# A two-helix minibinder against the YdaS antitoxin

The starting design was a 65-residue minibinder that laid two helices and their connecting loop against YdaS, the antitoxin of a YdaST toxin-antitoxin system from Burkholderiaceae. All structures and binding outcomes described here were computational predictions, and none was measured.

Target sequence: MDMLNHTPNPNVAEALDLLGGDSAVARLLNVRPWAISKWRKSIPPGRVLWLAEQTGWRKTPHQLCPEIYPNERDGMPLSLQLAQVPA

Starting binder sequence: SALQALIEIADLRVAIRTLRRQIREIPGLSDAQRREKRRVIRRLKRIVRRLRRAAGEPDEEDDED

Backbone model:
């Protein structure tokens, strides 16, 4: 197994692409795009909640980093944790 | 680098603060839900300690929880 099941997470790449790509995300954080491109291999743990929020929770913290957020609604705001309504 | 570690620590502290707010403000959390949220916080705090050690920062205060 690679480094304790370390594998690039496609949900991170998808989240970045939802936001318009590395340059768009870099502009939000006032950093260079190459700093964001590194997230495609390993997102910084402290940015997982931020990225999820920027996607409008279309990518959840669980999807972006299940090692830290092992349950589907970990880290999500109250409105979305209570929105398990079938409608 | 030490500067990059300090930036990540700051970001992690924001995440921890957010999760603590969720525990405090979400009504009707079961004991299991509280335990799961505290487990996430504990994982983040462990990362903070590791980054501080790598950046040469001393260990600091424990948080309220």

On the binder's first helix, D11 lay against target G46 and R47 and formed a salt bridge with the arginine. Binder L12 covered target P45 and G46, binder A15 and T18 met target L49, and binder Q22 hydrogen-bonded to the target backbone at G75 and M76. From the binder's loop, I26 reached target L78.

On the second helix, binder E36 and K37 made hydrogen bonds to target N71 and Q81, respectively. Binder V40 rested on target Y69 and D74, while binder R43, L44 and I47 gathered around target I68, with I47 also touching P45.

## The face of the first helix

The first step combined L12D and L19K in the binder. L12 had covered target P45 and G46, and L19 had grazed target L49, Y69 and G75. The double mutant was a far poorer predicted binder. It took a different pose, in which D12 touched target G46 and L49 and hydrogen-bonded to the backbone of V48 and L49, while K19 found no lasting partner. Placing charges against a largely nonpolar surface was probably costly, although the two effects could not be separated.

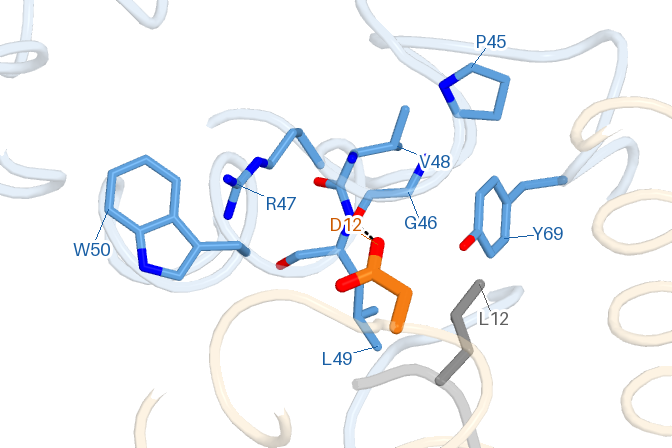
L12D near target P45, G46, V48 and L49, with the earlier binder overlaid on the new pose, the old side chain in gray, the new one in orange and target residues in blue. Each close-up shows one of several predicted models, with close polar atoms joined by dashes; a bond that most other predictions lack is treated as absent in the text.

Q22V replaced the binder glutamine that bonded to the backbone of target G75 and M76. Predicted binding fell far below that of the starting design. The valine made no stable contact and the pose shifted, with binder E8 taking over from D11 at target G46 and R47. A valine side chain cannot form hydrogen bonds, so the mutation likely removed an anchor that held the helix in register.

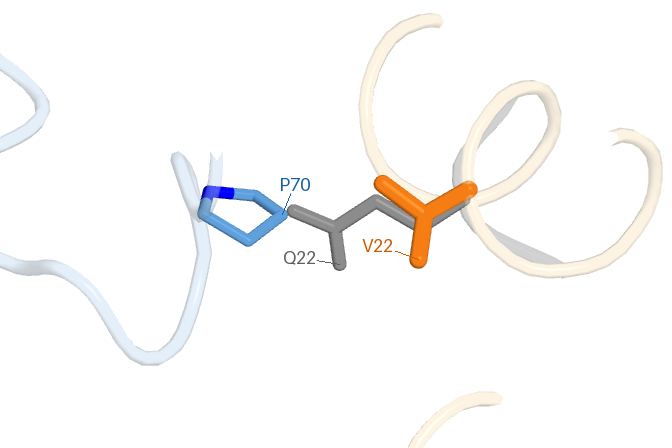
Q22V near target P70, with the earlier binder overlaid on the new pose.

Next, L19F enlarged the binder leucine that lightly touched target L49, Y69 and G75. This gave a poorer predicted binder. The ring pressed against all three residues, but binder Q22 lost its bond to target G75 and binder D11 lost its packing against target R47. The extra bulk seemed to gain local contact at the expense of the fit elsewhere along the helix.

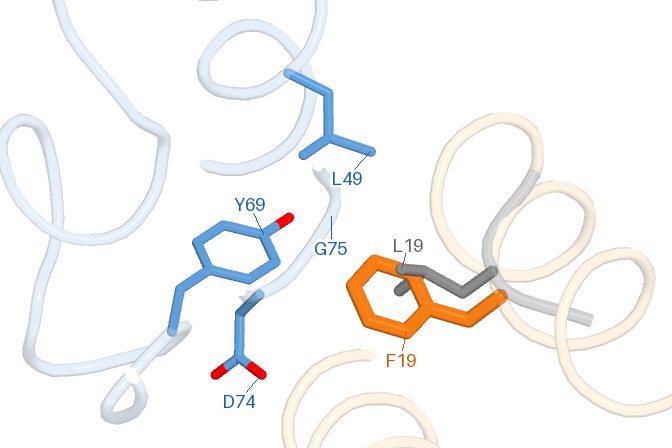
L19F among target L49, Y69, D74 and G75.

## The second helix along the target's loop

E36Q exchanged an acid for an amide at the binder position that hydrogen-bonded to target N71. The variant was a better predicted binder and became the running best, so Q36 was carried forward. The glutamine only brushed N71, and the contacts did not explain the gain. One possibility was that removing a negative charge helped near a target loop bearing the acidic E67 and D74.

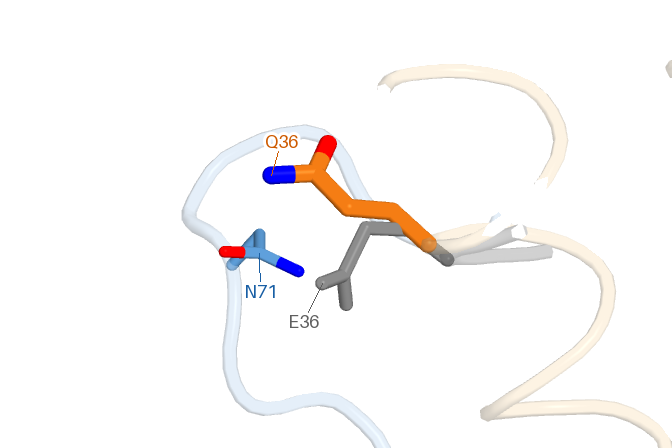
E36Q beside target N71.

In the following step, L44K put a lysine where the binder's leucine had leaned on target I68. The result was a much poorer predicted binder, for which no reliable pose emerged. The likely difficulty was the cost of stripping water from a charged group to seat it against an isoleucine.

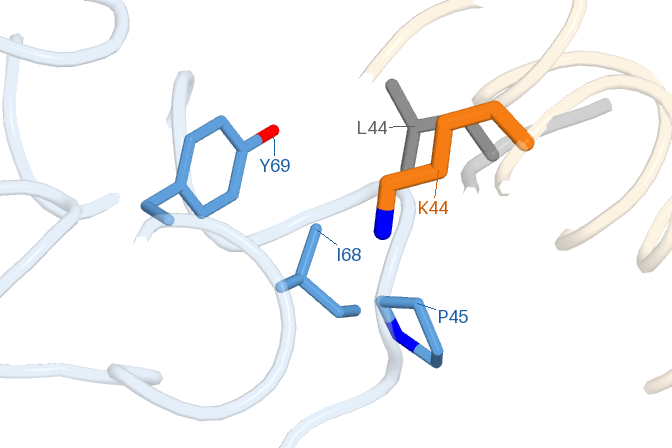
L44K overlaid on the earlier pose, with target P45, I68 and Y69.

## The P45 patch and the binder's loop

L12Y and Q36T were then made together. Binder L12 had sat on target P45 and G46, and binder Q36 had been in slight contact with target N71. The pair made a far poorer predicted binder than the running best, and it could not be placed on the target with confidence. Tyrosine may have been too large for the patch, or threonine may have weakened the second helix, but neither was tested alone.

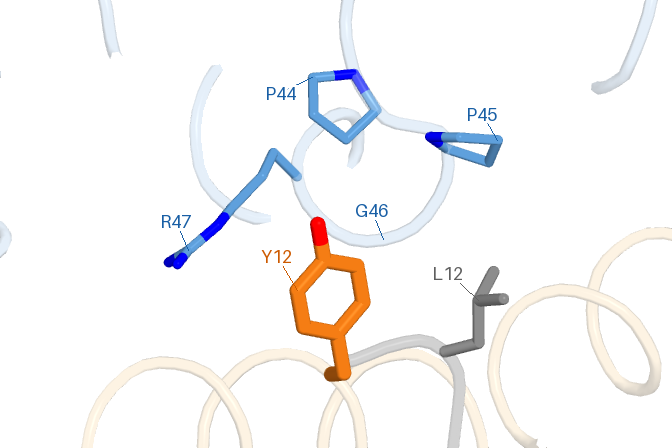
L12Y near target P44, P45, G46 and R47.

I26P altered the binder loop residue that, in the running best, touched target L78 and Q81. Predicted binding was essentially unchanged, and the mutation was not kept. The proline had no persistent contact, but binder L29 now met target L78 and binder K37 bonded to the backbone of target M76. These new contacts may have compensated for the missing isoleucine.

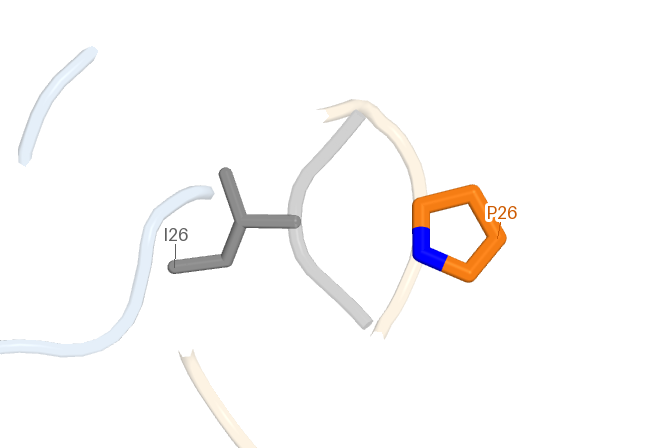
I26P with the earlier binder overlaid on the new pose and no target residue near enough to draw.

L12P placed a proline in the binder's first helix, where leucine had covered target P45 and G46. A far poorer predicted binder resulted, with no dependable pose. Proline lacks the backbone amide hydrogen needed in the middle of a helix, so the damage probably came from distorting the helix itself.

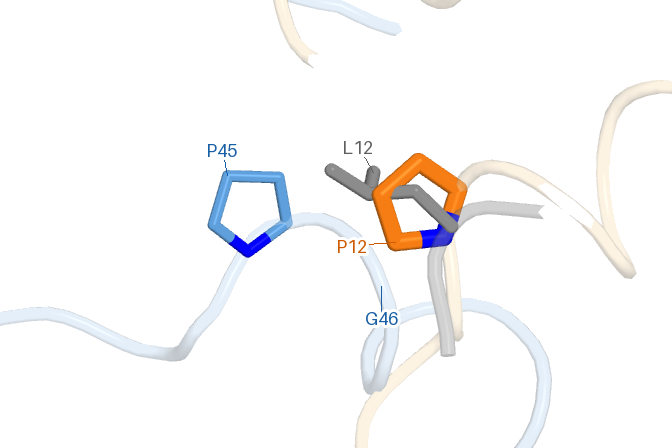
L12P overlaid on the earlier pose, with target P45 and G46.

## Around target Y69 and L78

One step paired I26Y with V40P. Binder I26 had contacted target L78 and Q81, while binder V40 had rested on target Y69 and D74. Together they yielded a better predicted binder, and both joined Q36 in the running best. Y26 lay against target L78 and L82, and P40 kept the valine's partners while adding target I68. The aromatic ring plausibly covered the two leucines well, and the compact proline may have let the second helix settle closer despite its usual cost to helices. Either mutation, or both, could have supplied the gain.

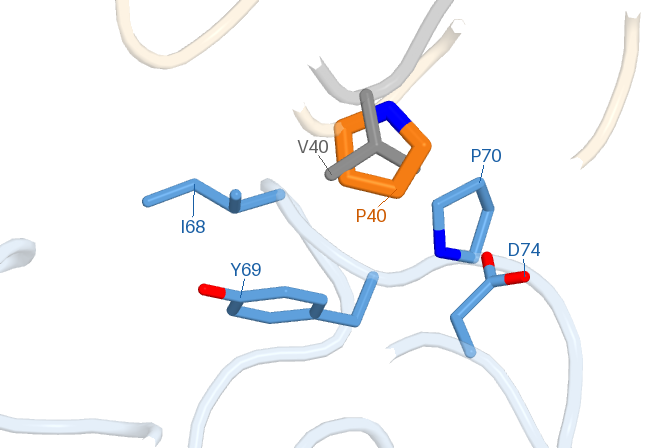
V40P with target I68, Y69, P70 and D74.

L19P followed, at a binder leucine that by then sat firmly against target L49 and Y69. This variant was a much poorer predicted binder. P19 held no regular contact, binder T18 came away from target L49, and binder Q22 lost its bond to target G75. The spread of losses suggested a disturbed helix as well as a missing nonpolar side chain.

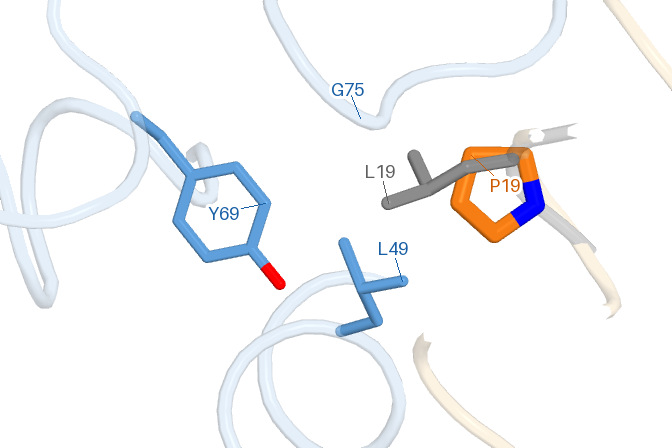
L19P near target L49, Y69 and G75.

## Contacts near target G46 and G75

With L12N, a small polar amide replaced the binder leucine over target P45 and G46. The design was neither a better nor a poorer predicted binder, and the running best retained leucine. N12 only skimmed the patch, while binder Q22 gained a bond to the backbone of target M76 and binder L44 reached target P45. Close nonpolar packing at position 12 thus appeared dispensable. The earlier losses involving it more likely reflected charge, bulk, helix distortion or the accompanying mutations.

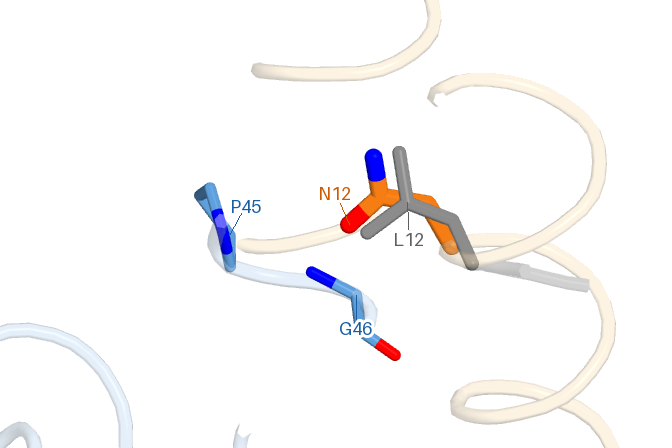
L12N beside target P45 and G46.

Q22F and P40F introduced two aromatic rings at once. Binder Q22 had bonded to the backbone of target G75, and binder P40 had nestled against target I68, Y69 and D74. The outcome was a far poorer predicted binder. It adopted another pose, with F22 on target P70 and F40 on target L4, P45 and I68. Loss of the hydrogen bond, crowding at position 40, or both could have displaced it.

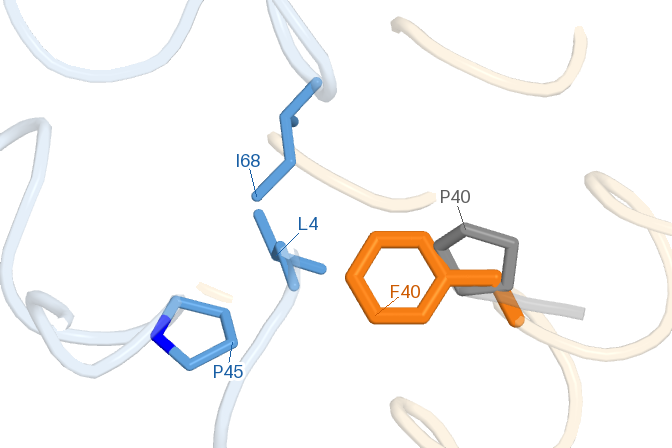
P40F near target L4, P45 and I68, with the earlier binder overlaid on the new pose.

## The I68 and Y69 surface

R43I removed a binder arginine that hydrogen-bonded to the backbone of target E67 and lay across I68 and P70. It produced a better predicted binder, which became the running best. I43 touched only target I68, and binder I47 lost its own contact with that residue, so the contacts alone did not account for the improvement. A shorter nonpolar side chain may have covered I68 without the cost of immobilizing and partly burying an arginine.

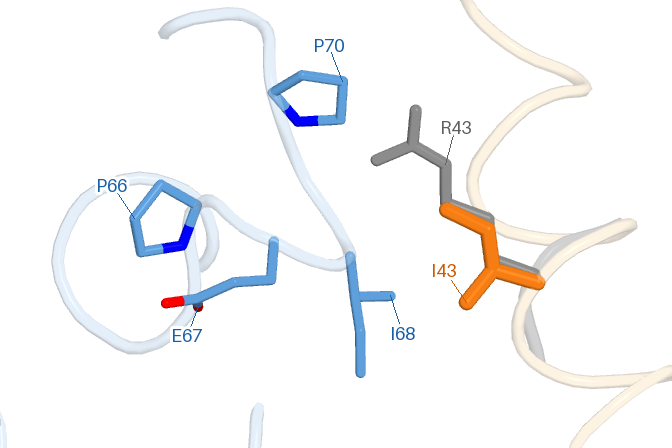
R43I with target P66, E67, I68 and P70.

L19T shortened the binder side chain lying against target L49 and Y69. Predicted binding dropped sharply. Threonine scarcely reached either residue and was probably too small and polar for the site. Taken with the phenylalanine and proline results, this suggested a need for a helix-compatible, nonpolar residue of about leucine's size.

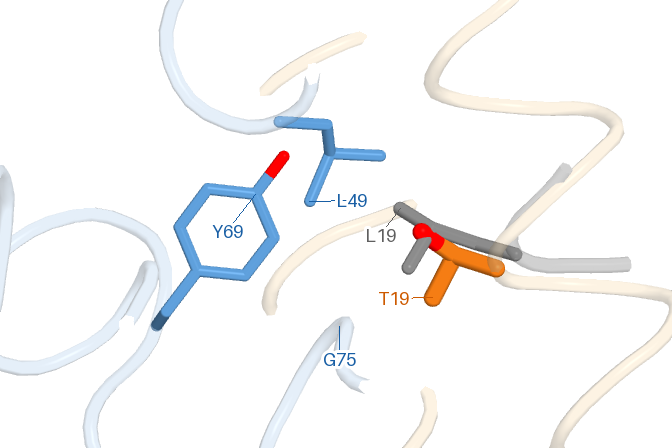
L19T near target L49, Y69 and G75.

P40Y set a tyrosine where the binder's proline had met target I68, Y69 and D74. The mutant was a far poorer predicted binder, and its placement on the target remained uncertain. Most likely there was too little room for a large aromatic ring between the helix and the target's loop.

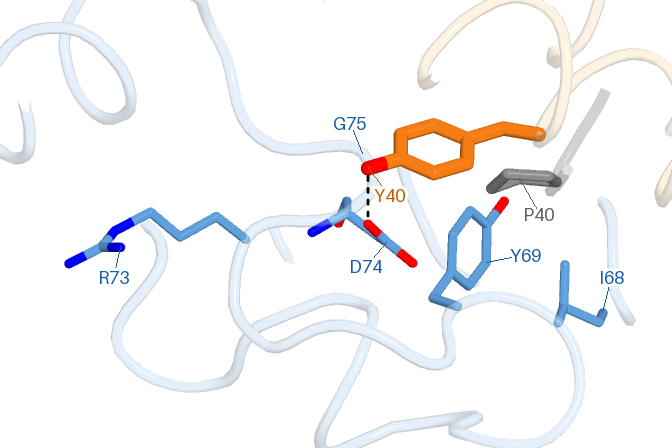
P40Y among target I68, Y69, R73, D74 and G75.

P40I exchanged the same proline, with the same target partners, for a branched aliphatic residue. It too was a much poorer predicted binder. I40 touched target Y69 and D74 but not I68, and on the other helix binder L19 lost target Y69 while binder Q22 lost both its bond and its packing at target G75. Even modest added bulk here appeared to prop the first helix away from its contacts.

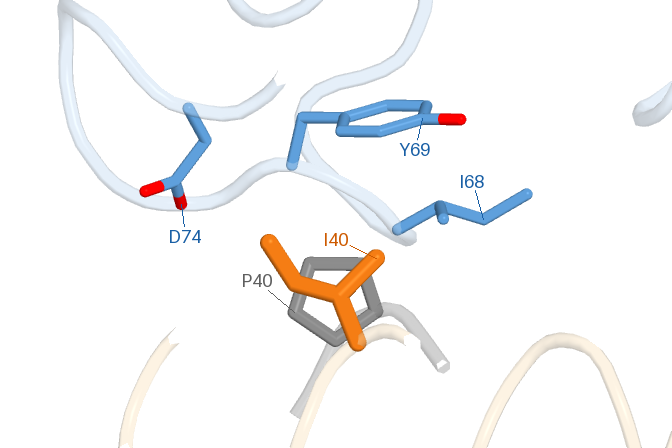
P40I with target I68, Y69 and D74.

## The rim at target L82

P27I changed the binder loop proline that rested on target L82. The variant was a poorer predicted binder and was set aside. Isoleucine made no consistent contact with the target, which suggested that the proline had helped by shaping the loop toward L82 as well as by touching it.

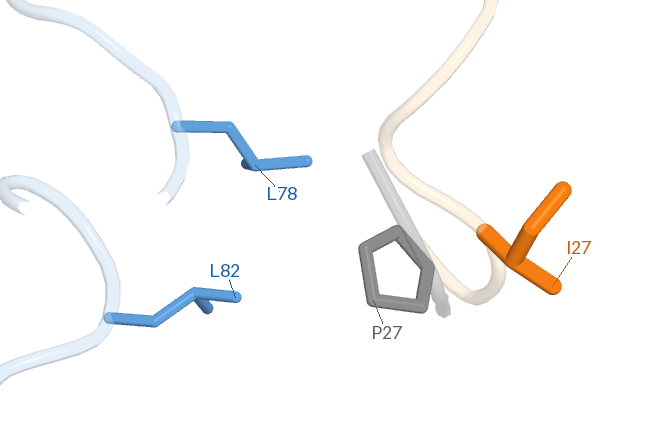
P27I near target L78 and L82.

## The interface as a whole

The best design overall carried I26Y, E36Q, V40P and R43I. It was a far better predicted binder than the starting design, and its interface was modelled with confidence.

Final binder sequence: SALQALIEIADLRVAIRTLRRQIREYPGLSDAQRRQKRRPIRILKRIVRRLRRAAGEPDEEDDED

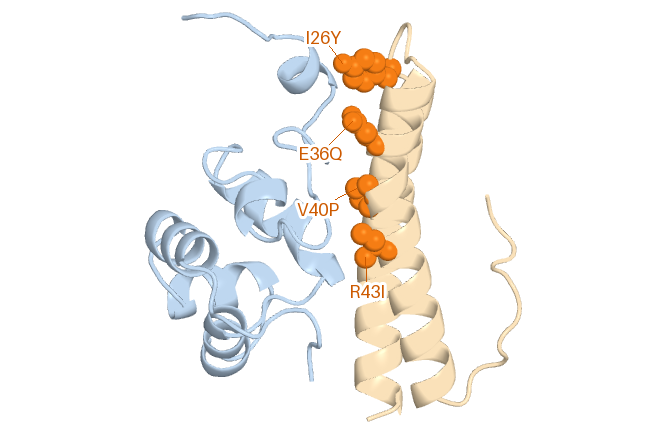
The final complex, with the target in pale blue, the binder in pale orange and the side chains that differ from the start as orange spheres.

The predictions favored a closely fitted nonpolar center over target L49, I68 and Y69. On the binder, this meant leucine at 19, a compact residue at 40, where proline did best, and aliphatic side chains at 43 and 44. Binder Q22 supplied hydrogen bonds to the target backbone at G75 and M76 and appeared to set the pose. Binder D11 and K37 made polar contacts with target R47 and Q81, although neither was tested by mutation.

Toward the edges, the predictions preferred glutamine to glutamate at binder position 36 and proline to isoleucine at 27. They accommodated tyrosine at 26, against target L78 and L82, and accepted either leucine or asparagine at 12. They disfavored proline at 12 or 19, a larger or more polar residue at 19, a nonpolar replacement at 22, added bulk at 40 and lysine at 44.